Engineer: The target is the P2 subunit of phenol 2-monooxygenase from Pseudomonas.

Target sequence: MSLVFIVLQDNDNARYLVEGIVEDNPQAKVLHQPALIRIEAENRLEIRRDTMEEKFGRTWDVQEMLVDVITIGGNVDEDEERFVLEWKN

Starting nanobody: QVQLQESGGGLVQAGGSLRLSCTTSGLTVSDVNLSWFRQAPGEEREFVGAIYSRIDSTDYADSVKGRFTISRDNAKNTFYLQMNSLKTEDTAVYYCAALYIRLGGPPRLFQYWGQGTQVTVSS

In silico complex, binder last:
Amino acid sequence: MSLVFIVLQDNDNARYLVEGIVEDNPQAKVLHQPALIRIEAENRLEIRRDTMEEKFGRTWDVQEMLVDVITIGGNVDEDEERFVLEWKN
Amino acid sequence: QVQLQESGGGLVQAGGSLRLSCTTSGLTVSDVNLSWFRQAPGEEREFVGAIYSRIDSTDYADSVKGRFTISRDNAKNTFYLQMNSLKTEDTAVYYCAALYIRLGGPPRLFQYWGQGTQVTVSS
Repeated sequence: MSLVFIVLQDNDNARYLVEGIVEDNPQAKVLHQPALIRIEAENRLEIRRDTMEEKFGRTWDVQEMLVDVITIGGNVDEDEERFVLEWKN
Repeated sequence: QVQLQESGGGLVQAGGSLRLSCTTSGLTVSDVNLSWFRQAPGEEREFVGAIYSRIDSTDYADSVKGRFTISRDNAKNTFYLQMNSLKTEDTAVYYCAALYIRLGGPPRLFQYWGQGTQVTVSS
């Protein structure tokens, strides 16, 4: 078992991100800290463009979430449709 | 060219202390978030702690809280992991990893890893 995680700035944008992430990763744990939101999951976190477009109510690209990211734990595999955290070693 | 190099590992008795260093080149240490991870034989990589330089904050795994401290020295381009009250279960290869997010133009994420340093805690 290996934990992957993403840490976001706790702002209005991140609240939509959290909703979309939890919908697609129901096993994930959300931990609130001062000014930060930490989302952890075993083995894999998948962040999907189509889910986020529903949450934001507009077009959304995977790269735009990086404005809100503080750090990550895991290797990144991304394309136009999704951003995936998973350990590859 | 970005490089990270861990040092300071070794053999230490349980209850002892050790300080690891992660020396960086090609990075401005105040612009990156640095994490420490560890991996014991036959186990998967485990988060130890991080320093979030942009917001001047730290975070630690529950298993090391109160025993380990992360700090940095900007003049030496170096991050530290101070490990106190060491236990045999702390035995692992320790890695530093830096995350840089470029926001000018299209945002991009860059990850960098060191090669690791062995810490062995004997009873």

Analyst: All structures and binding outcomes here are computed predictions, not laboratory measurements.

Engineer: Numbering sequentially along each chain, the first step is Tyr52His + Ile101Tyr in the binder. Tyr52 in CDR2 rests on target Leu36, Ile70 and Thr71, and Ile101 in CDR3 on target Leu66 and Val69. What happens?

Analyst: The pair is predicted to bind worse. His52 keeps only Ile70, and Tyr101 trades Val69 for target Val67. Binder Ser35 gains a hydrogen bond to Thr71, but binder Leu103, Pro107 and Leu109 all lose packing. Histidine may cover too little nonpolar surface, while the bulkier tyrosine may displace CDR3.

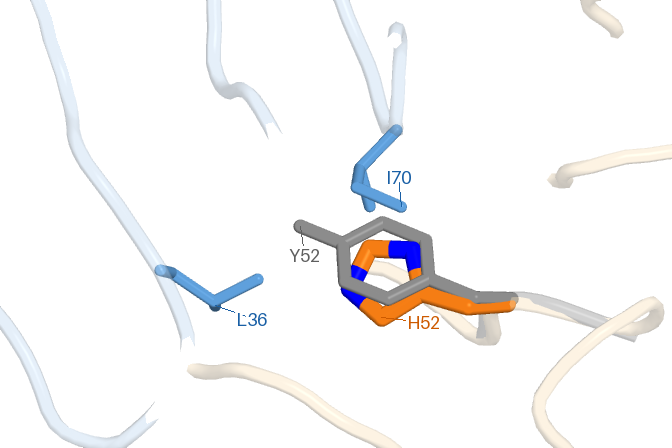
Tyr52His near target Leu36 and Ile70, with the old binder laid onto the new pose, the old side chain gray, the new one orange and target residues blue. Only one of the repeated predictions is pictured each time, with dashes for its possible hydrogen bonds; the text goes by what most predictions agree on, which may be fewer bonds.

Engineer: What about Ile101Leu + Pro107Trp? Both CDR3 residues touch target Leu66, and Ile101 also meets Val69.

Analyst: That is predicted to be very damaging, and no reliable binding pose emerges. Replacing a rigid proline with a large tryptophan could reshape the loop, though the two effects can't be separated.

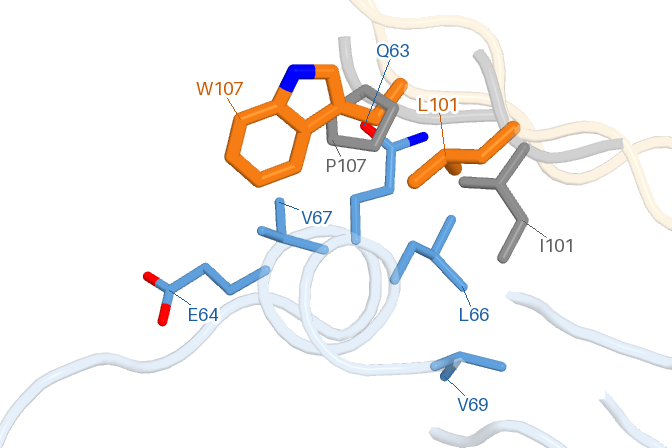
Ile101Leu + Pro107Trp beside target Gln63, Leu66, Val67 and Val69.

Engineer: Next is Ser35Asp + Gln111Ser. Ser35 in CDR1 grazes target Thr71, while Gln111 in CDR3 lies against target Ile72 and hydrogen-bonds to the Gly74 backbone.

Analyst: Predicted binding is worse, with the binder's placement uncertain. Serine may be too short to reach that backbone, and aspartate may put a charge where little water can reach it.

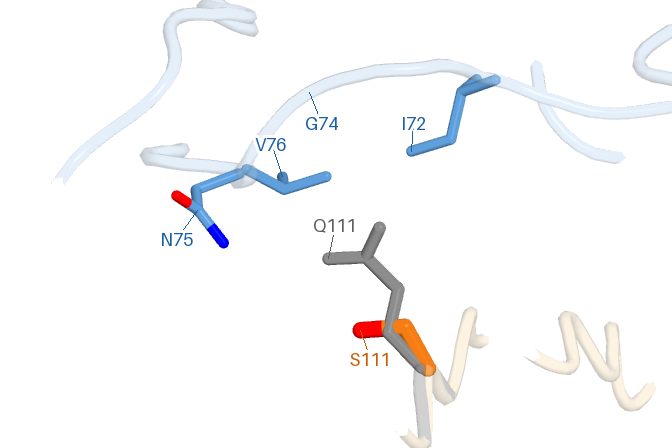
Gln111Ser with target Ile72, Gly74, Asn75 and Val76.

Engineer: And Ile101Leu + Arg108Leu? Ile101 sits on target Leu66 and Val69, while Arg108, also in CDR3, only brushes target Gln63 and Leu66.

Analyst: This variant is predicted to bind worse. It has no dependable pose, so contacts can't tell us whether the altered branching at 101 or the lost charge at 108 matters.

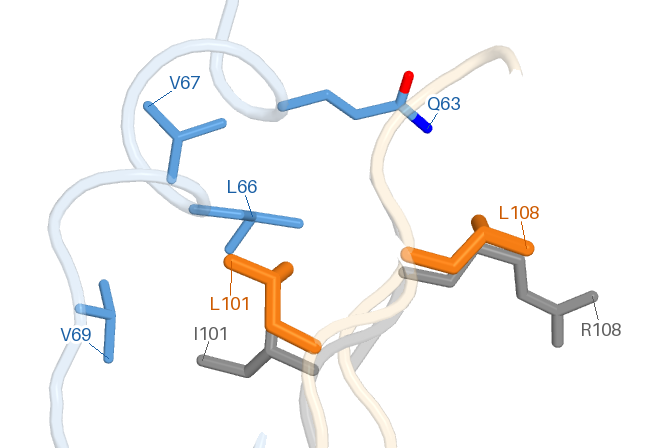
Ile101Leu + Arg108Leu near target Gln63, Leu66, Val67 and Val69.

Engineer: How does Leu99Ile fare? This CDR3 leucine lies against Thr71 and Ile72 on a target strand.

Analyst: It is predicted to be advantageous and becomes the baseline. Ile99 touches the same residues, while binder Arg54 loses its hydrogen bond to the target Val69 backbone. The contacts don't explain the gain. Isoleucine branches close to the backbone and favors extended conformations, which might suit a position beside a strand.

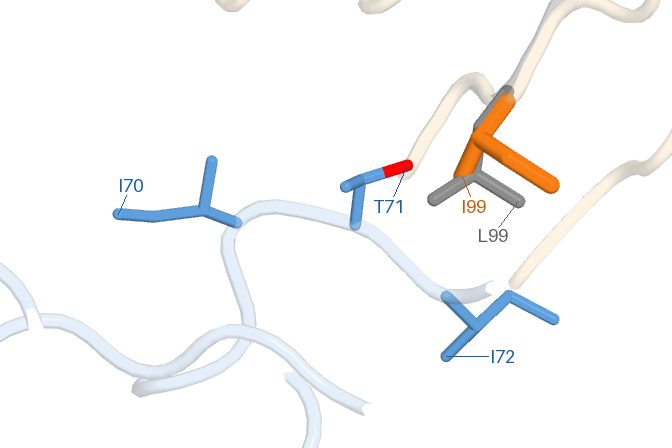
Leu99Ile against target Ile70, Thr71 and Ile72.

Engineer: On that baseline comes Pro106Arg, at a CDR3 position with no consistent target contact.

Analyst: The change is predicted to be tolerated, with binding about level, and isn't kept. Arg106 just reaches target Gln63, and binder Ile55 loses contact with target Leu36. The position probably faces mostly solvent, where a charge is easily accommodated.

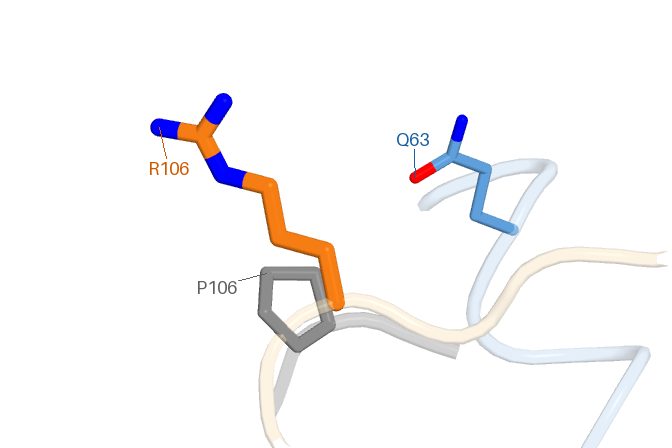
Pro106Arg near target Gln63.

Engineer: What does Ile101Thr + Leu109Phe do? Ile101 covers target Leu66 and Val69, and Leu109 in CDR3 contacts target Leu66 and Ile72.

Analyst: Much worse binding is predicted, without a trustworthy pose. Both original side chains meet a hydrophobic patch between a target helix and strand. Threonine may be too polar for it, or phenylalanine too bulky.

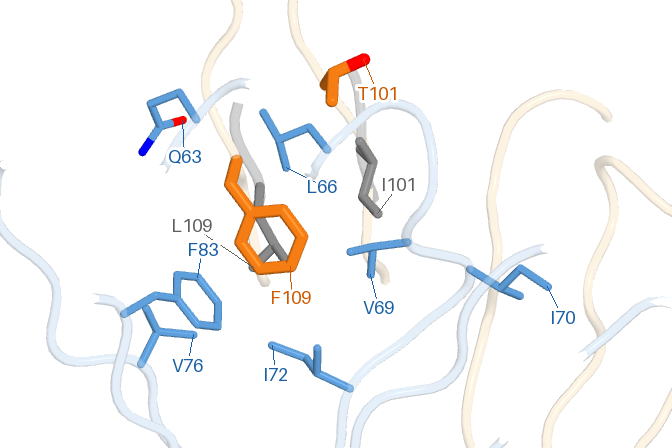
Ile101Thr + Leu109Phe among target Leu66, Val69, Ile72 and Phe83.

Engineer: The next step is Ser57Ile + Asp59Glu, in CDR2. Ser57 has no stable partner, and Asp59 forms a salt bridge with target Arg38.

Analyst: Together they are predicted to bind better, and both join Ile99 in the baseline. Glu59 keeps the salt bridge, lies along Arg38 and adds a hydrogen bond to target Gln33. Ile57 skims target Pro34, Ala35 and Leu36. Binder Pro107 picks up target Gln63, while binder Ile55 leaves Leu36. Glutamate's extra reach is a plausible reason, though neither change is isolated.

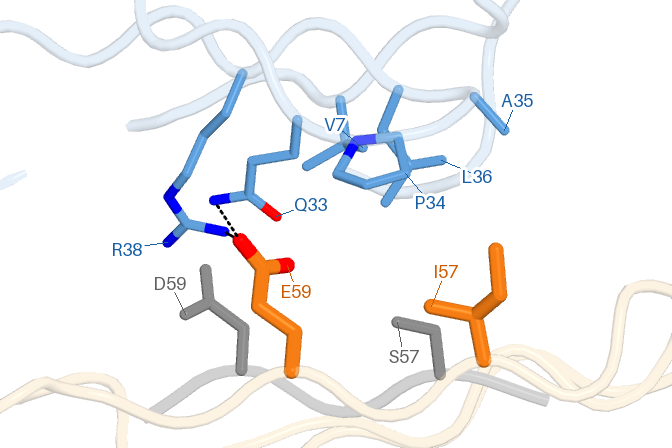
Ser57Ile + Asp59Glu with target Gln33, Pro34, Ala35, Leu36 and Arg38.

Engineer: Then Tyr52Leu + Leu103Thr? Tyr52 spans target Leu36, Ile70 and Thr71, and Leu103 in CDR3 touches target Val67.

Analyst: The combination is predicted to be severely damaging. Leu52 no longer reaches Leu36, and Thr103 makes no lasting contact. Binder Asn33 and Pro107 gain packing, but Glu59 loses its bond to target Gln33 and Ile99 its contact with Thr71. Reduced hydrophobic coverage at either changed site could be responsible.

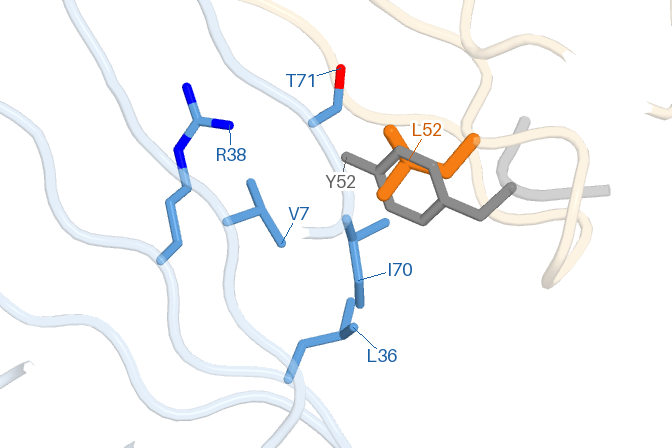
Tyr52Leu beside target Leu36, Ile70 and Thr71.

Engineer: What about Ser35Arg + Ile99Arg? Ser35 lightly touches target Thr71, and Ile99 rests on Thr71 and Ile72.

Analyst: It is predicted to bind far worse, and the binder finds no convincing placement. Two long, positive side chains are probably hard to fit against this uncharged stretch of strand.

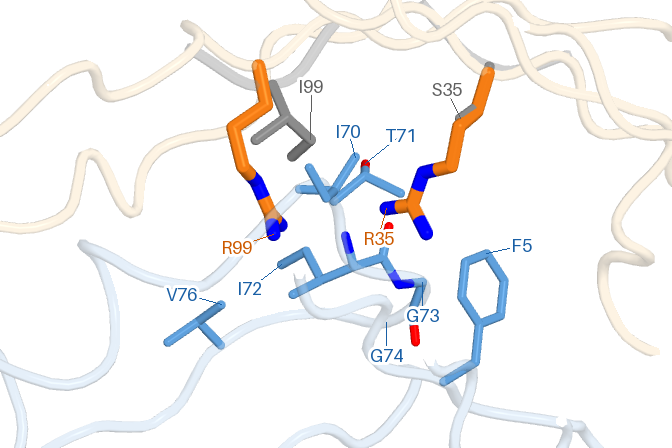
Ser35Arg + Ile99Arg laid onto the earlier design's pose, near target Phe5, Thr71 and Ile72.

Engineer: Now Tyr52Trp + Ile57Gly. Tyr52 contacts target Leu36, Ile70 and Thr71, while Ile57 brushes target Pro34, Ala35 and Leu36.

Analyst: The prediction is much worse binding. Trp52 keeps the tyrosine's partners, but Gly57 has none. Binder Asn33, Glu44 and Arg54 gain contacts, while binder Phe47, Glu59 and Ile99 lose theirs with target Arg38, Gln33 and Thr71, respectively. The larger ring may shift the binder, or glycine may loosen CDR2.

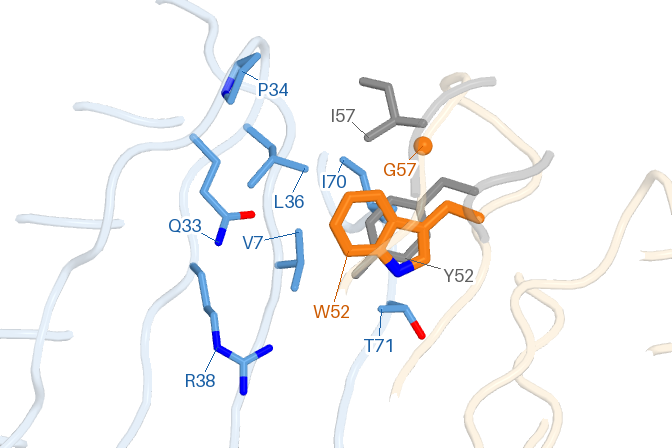
Tyr52Trp + Ile57Gly with target Pro34, Leu36, Ile70 and Thr71.

Engineer: And Leu109Lys alone, where the leucine lies against target Leu66 and Ile72?

Analyst: That change is predicted to be highly damaging. Lys109 holds no consistent contact, and binder Ile101, Leu103 and Phe47 come away from target Val69, Val67 and Arg38, respectively. New contacts from binder Ser35, Phe37 and Phe110 don't compensate. The charged tip likely avoids the hydrophobic patch, disturbing the loop around it.

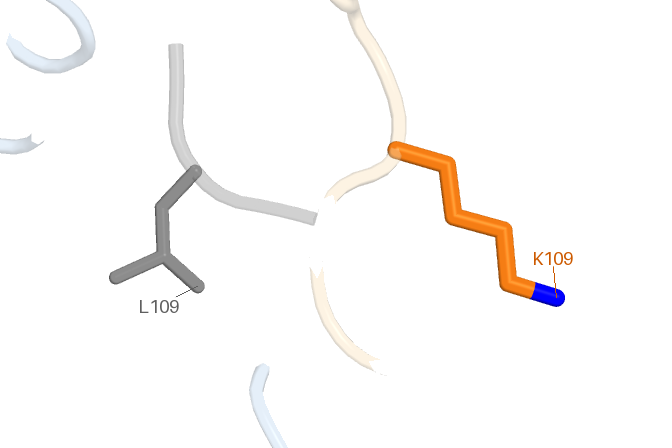
Leu109Lys, with the old binder laid onto the new pose and no target residue near enough to draw.

Engineer: How about Gln111Tyr? In the baseline, this glutamine hydrogen-bonds to the backbone of target Gly74.

Analyst: Tyrosine is predicted to bind worse. It gives up that bond, instead resting on target Ile72 and bonding to its backbone. The contacts alone don't explain the decline, though flexible glutamine may fit here with less strain than a rigid ring.

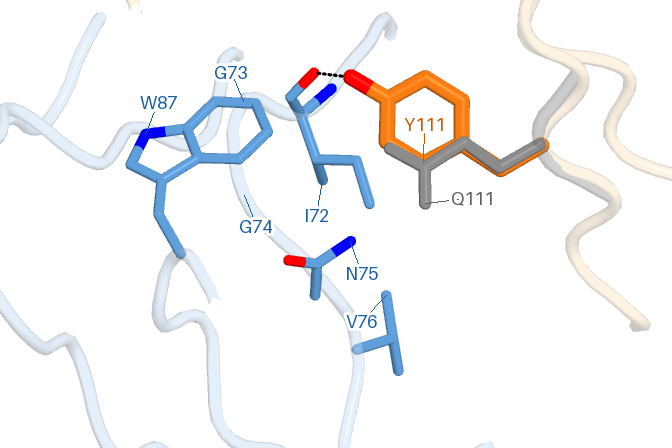
Gln111Tyr near target Ile72, Gly73 and Gly74.

Engineer: Next is Ile99Thr + Ile101Trp. Ile99 meets target Thr71 and Ile72, and Ile101 meets target Leu66 and Val69.

Analyst: Modelled binding is far worse, and the pose is unresolved. Threonine keeps isoleucine's branching but sacrifices nonpolar surface, while tryptophan needs much more room. Either could spoil the fit of CDR3.

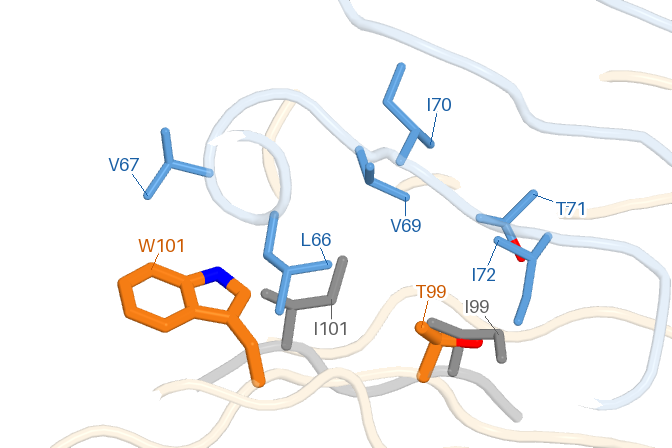
Ile99Thr + Ile101Trp beside target Leu66, Val69, Thr71 and Ile72.

Engineer: What happens with Ser35Asp + Ile101Leu? Ser35 is just within reach of target Thr71, and Ile101 sits on target Leu66 and Val69.

Analyst: This step is predicted to be very damaging, although the contacts change little. Leu101 keeps both partners, Asp35 grazes target Phe5, Thr71 and Ile72, and Glu59 loses its bond to target Gln33. An unpaired charge beside nonpolar residues could be costly. Still, every pair containing Ile101Leu has also fared worse, so either change may contribute.

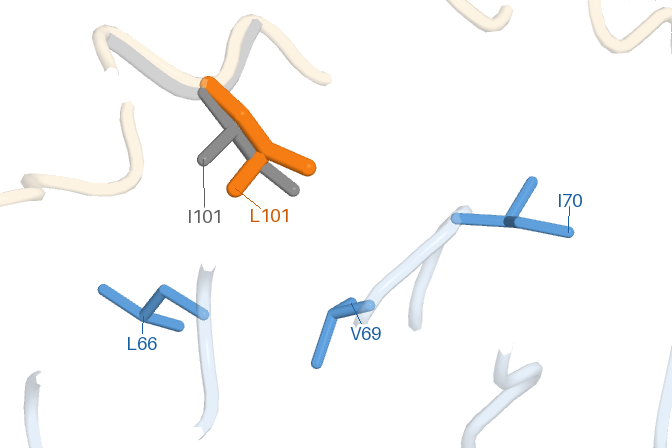
Ile101Leu against target Leu66, Val69 and Ile70.

Engineer: Then Tyr52Phe + Glu59Asp. Tyr52 lies on target Leu36, Ile70 and Thr71. Glu59 bonds to target Gln33 and has both packing and a salt bridge with Arg38.

Analyst: The pair is predicted to bind much worse. Phe52 keeps the same partners, and binder Phe37 gains target Gly73. Asp59 retains the salt bridge and touches Leu36, but loses the Gln33 bond and the packing along Arg38. That fits the idea that length matters at 59, although the missing tyrosine hydroxyl could matter too.

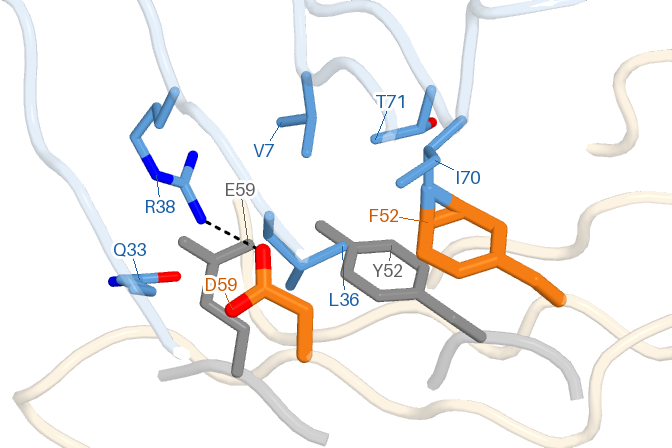
Tyr52Phe + Glu59Asp with target Gln33, Leu36, Arg38, Ile70 and Thr71.

Engineer: And Tyr52Leu + Ile99Ser? Both original residues touch target Thr71, with Tyr52 also on Leu36 and Ile70, and Ile99 on Ile72.

Analyst: It is predicted to be strongly damaging, leaving no reliable pose to inspect. Shrinking both side chains probably removes too much of the surface that meets this target strand.

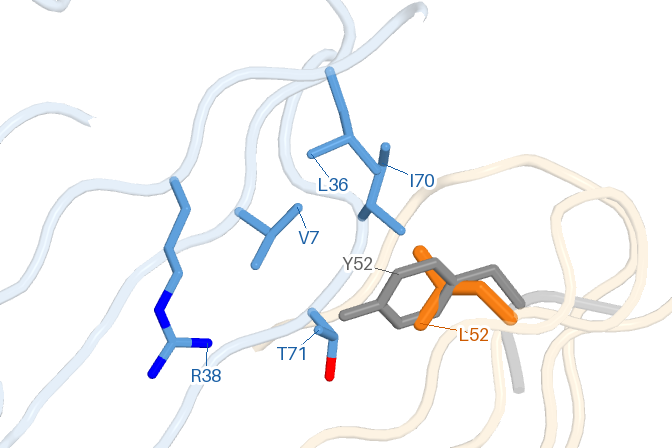
Tyr52Leu near target Val7, Leu36, Ile70 and Thr71.

Engineer: What about Ser35Leu + Arg108Tyr? Ser35 makes only glancing contact with target Thr71, as Arg108 does with target Leu66.

Analyst: This combination is predicted to be advantageous, and both changes enter the baseline. Leu35 settles against target Phe5, while Tyr108 still only brushes Leu66. Ile99 exchanges its packing against Thr71 for a hydrogen bond from its own backbone, and binder Leu103 and Pro107 lose target Val67 and Gln63, respectively. Leucine may fill a nonpolar space that suits aspartate and arginine poorly, but Tyr108 could share the credit.

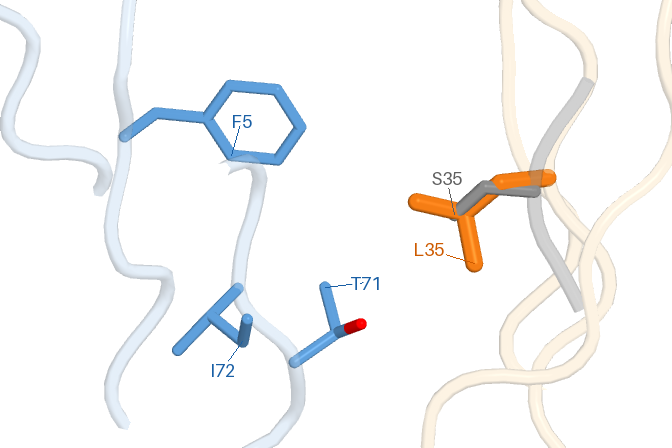
Ser35Leu beside target Phe5, Thr71 and Ile72.

Engineer: How does Glu59Leu fare? The glutamate lies along target Arg38, forms a salt bridge with it and hydrogen-bonds to Gln33.

Analyst: Far worse binding is predicted, with no well-defined pose. Leucine's side chain can make neither the salt bridge nor the hydrogen bond, suggesting that this site needs polar partners and that bulk alone won't do.

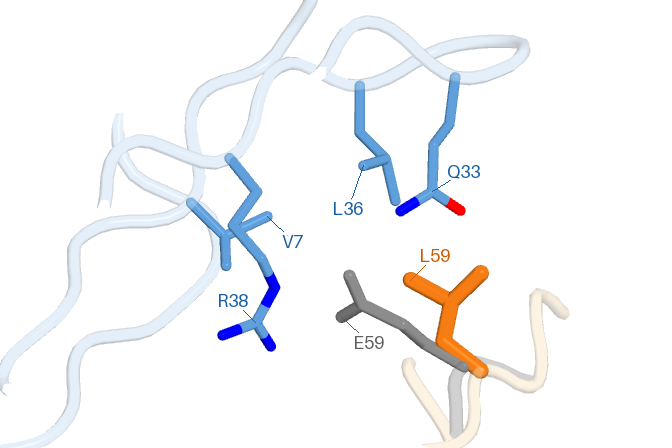
Glu59Leu laid onto the earlier design's pose, near target Gln33, Leu36 and Arg38.

Engineer: Which design comes out best overall?

Analyst: The one carrying Ser35Leu + Ser57Ile + Asp59Glu + Leu99Ile + Arg108Tyr. It is predicted to bind far better than the start, with a confidently modelled interface.

Final sequence: QVQLQESGGGLVQAGGSLRLSCTTSGLTVSDVNLLWFRQAPGEEREFVGAIYSRIDITEYADSVKGRFTISRDNAKNTFYLQMNSLKTEDTAVYYCAAIYIRLGGPPYLFQYWGQGTQVTVSS

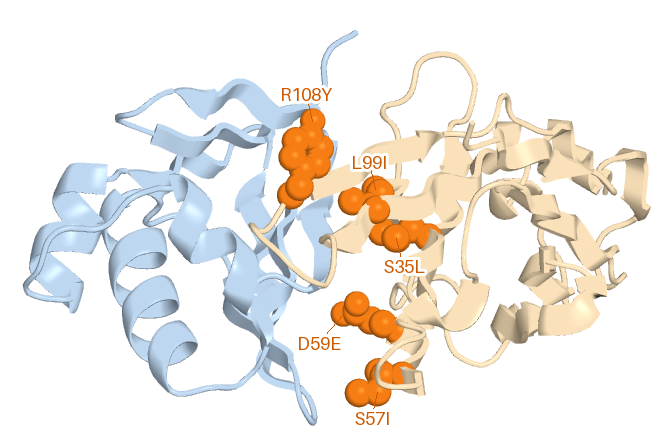
The whole final complex, with the target pale blue, the binder pale orange and the side chains that differ from the start as orange spheres.

Engineer: So what does this target want from a binder?

Analyst: The predictions favor closely fitted hydrophobic side chains over the target's Leu66 to Ile72 stretch. Binder Ile99 and Leu109 meet Ile72, while Ile101 and Pro107 cover Leu66 and its neighbors. Isoleucine is preferred to leucine at 99, and leucine strongly to lysine at 109. Binder Tyr52 links target Leu36 to Ile70 and Thr71, and hydrogen bonds from binder Asn33 and the Ile99 backbone secure that strand.

Nearby, binder Leu35, Phe37 and Phe47 gather around target Phe5, and the framework's Phe37, Arg45 and Trp113 meet target Trp87. The favored charge is glutamate at binder position 59, long enough to engage both target Arg38 and Gln33. Ile57 and Tyr108 are peripheral, with their separate contributions unknown, and position 106 tolerates arginine.

The predictions argue against a nonpolar residue at 59, a charge at 109 and tyrosine at 111. With less certainty, because those changes come in pairs, they also disfavor charge at 35, polar residues at 99, and replacing Tyr52 or Ile101, even with close chemical relatives.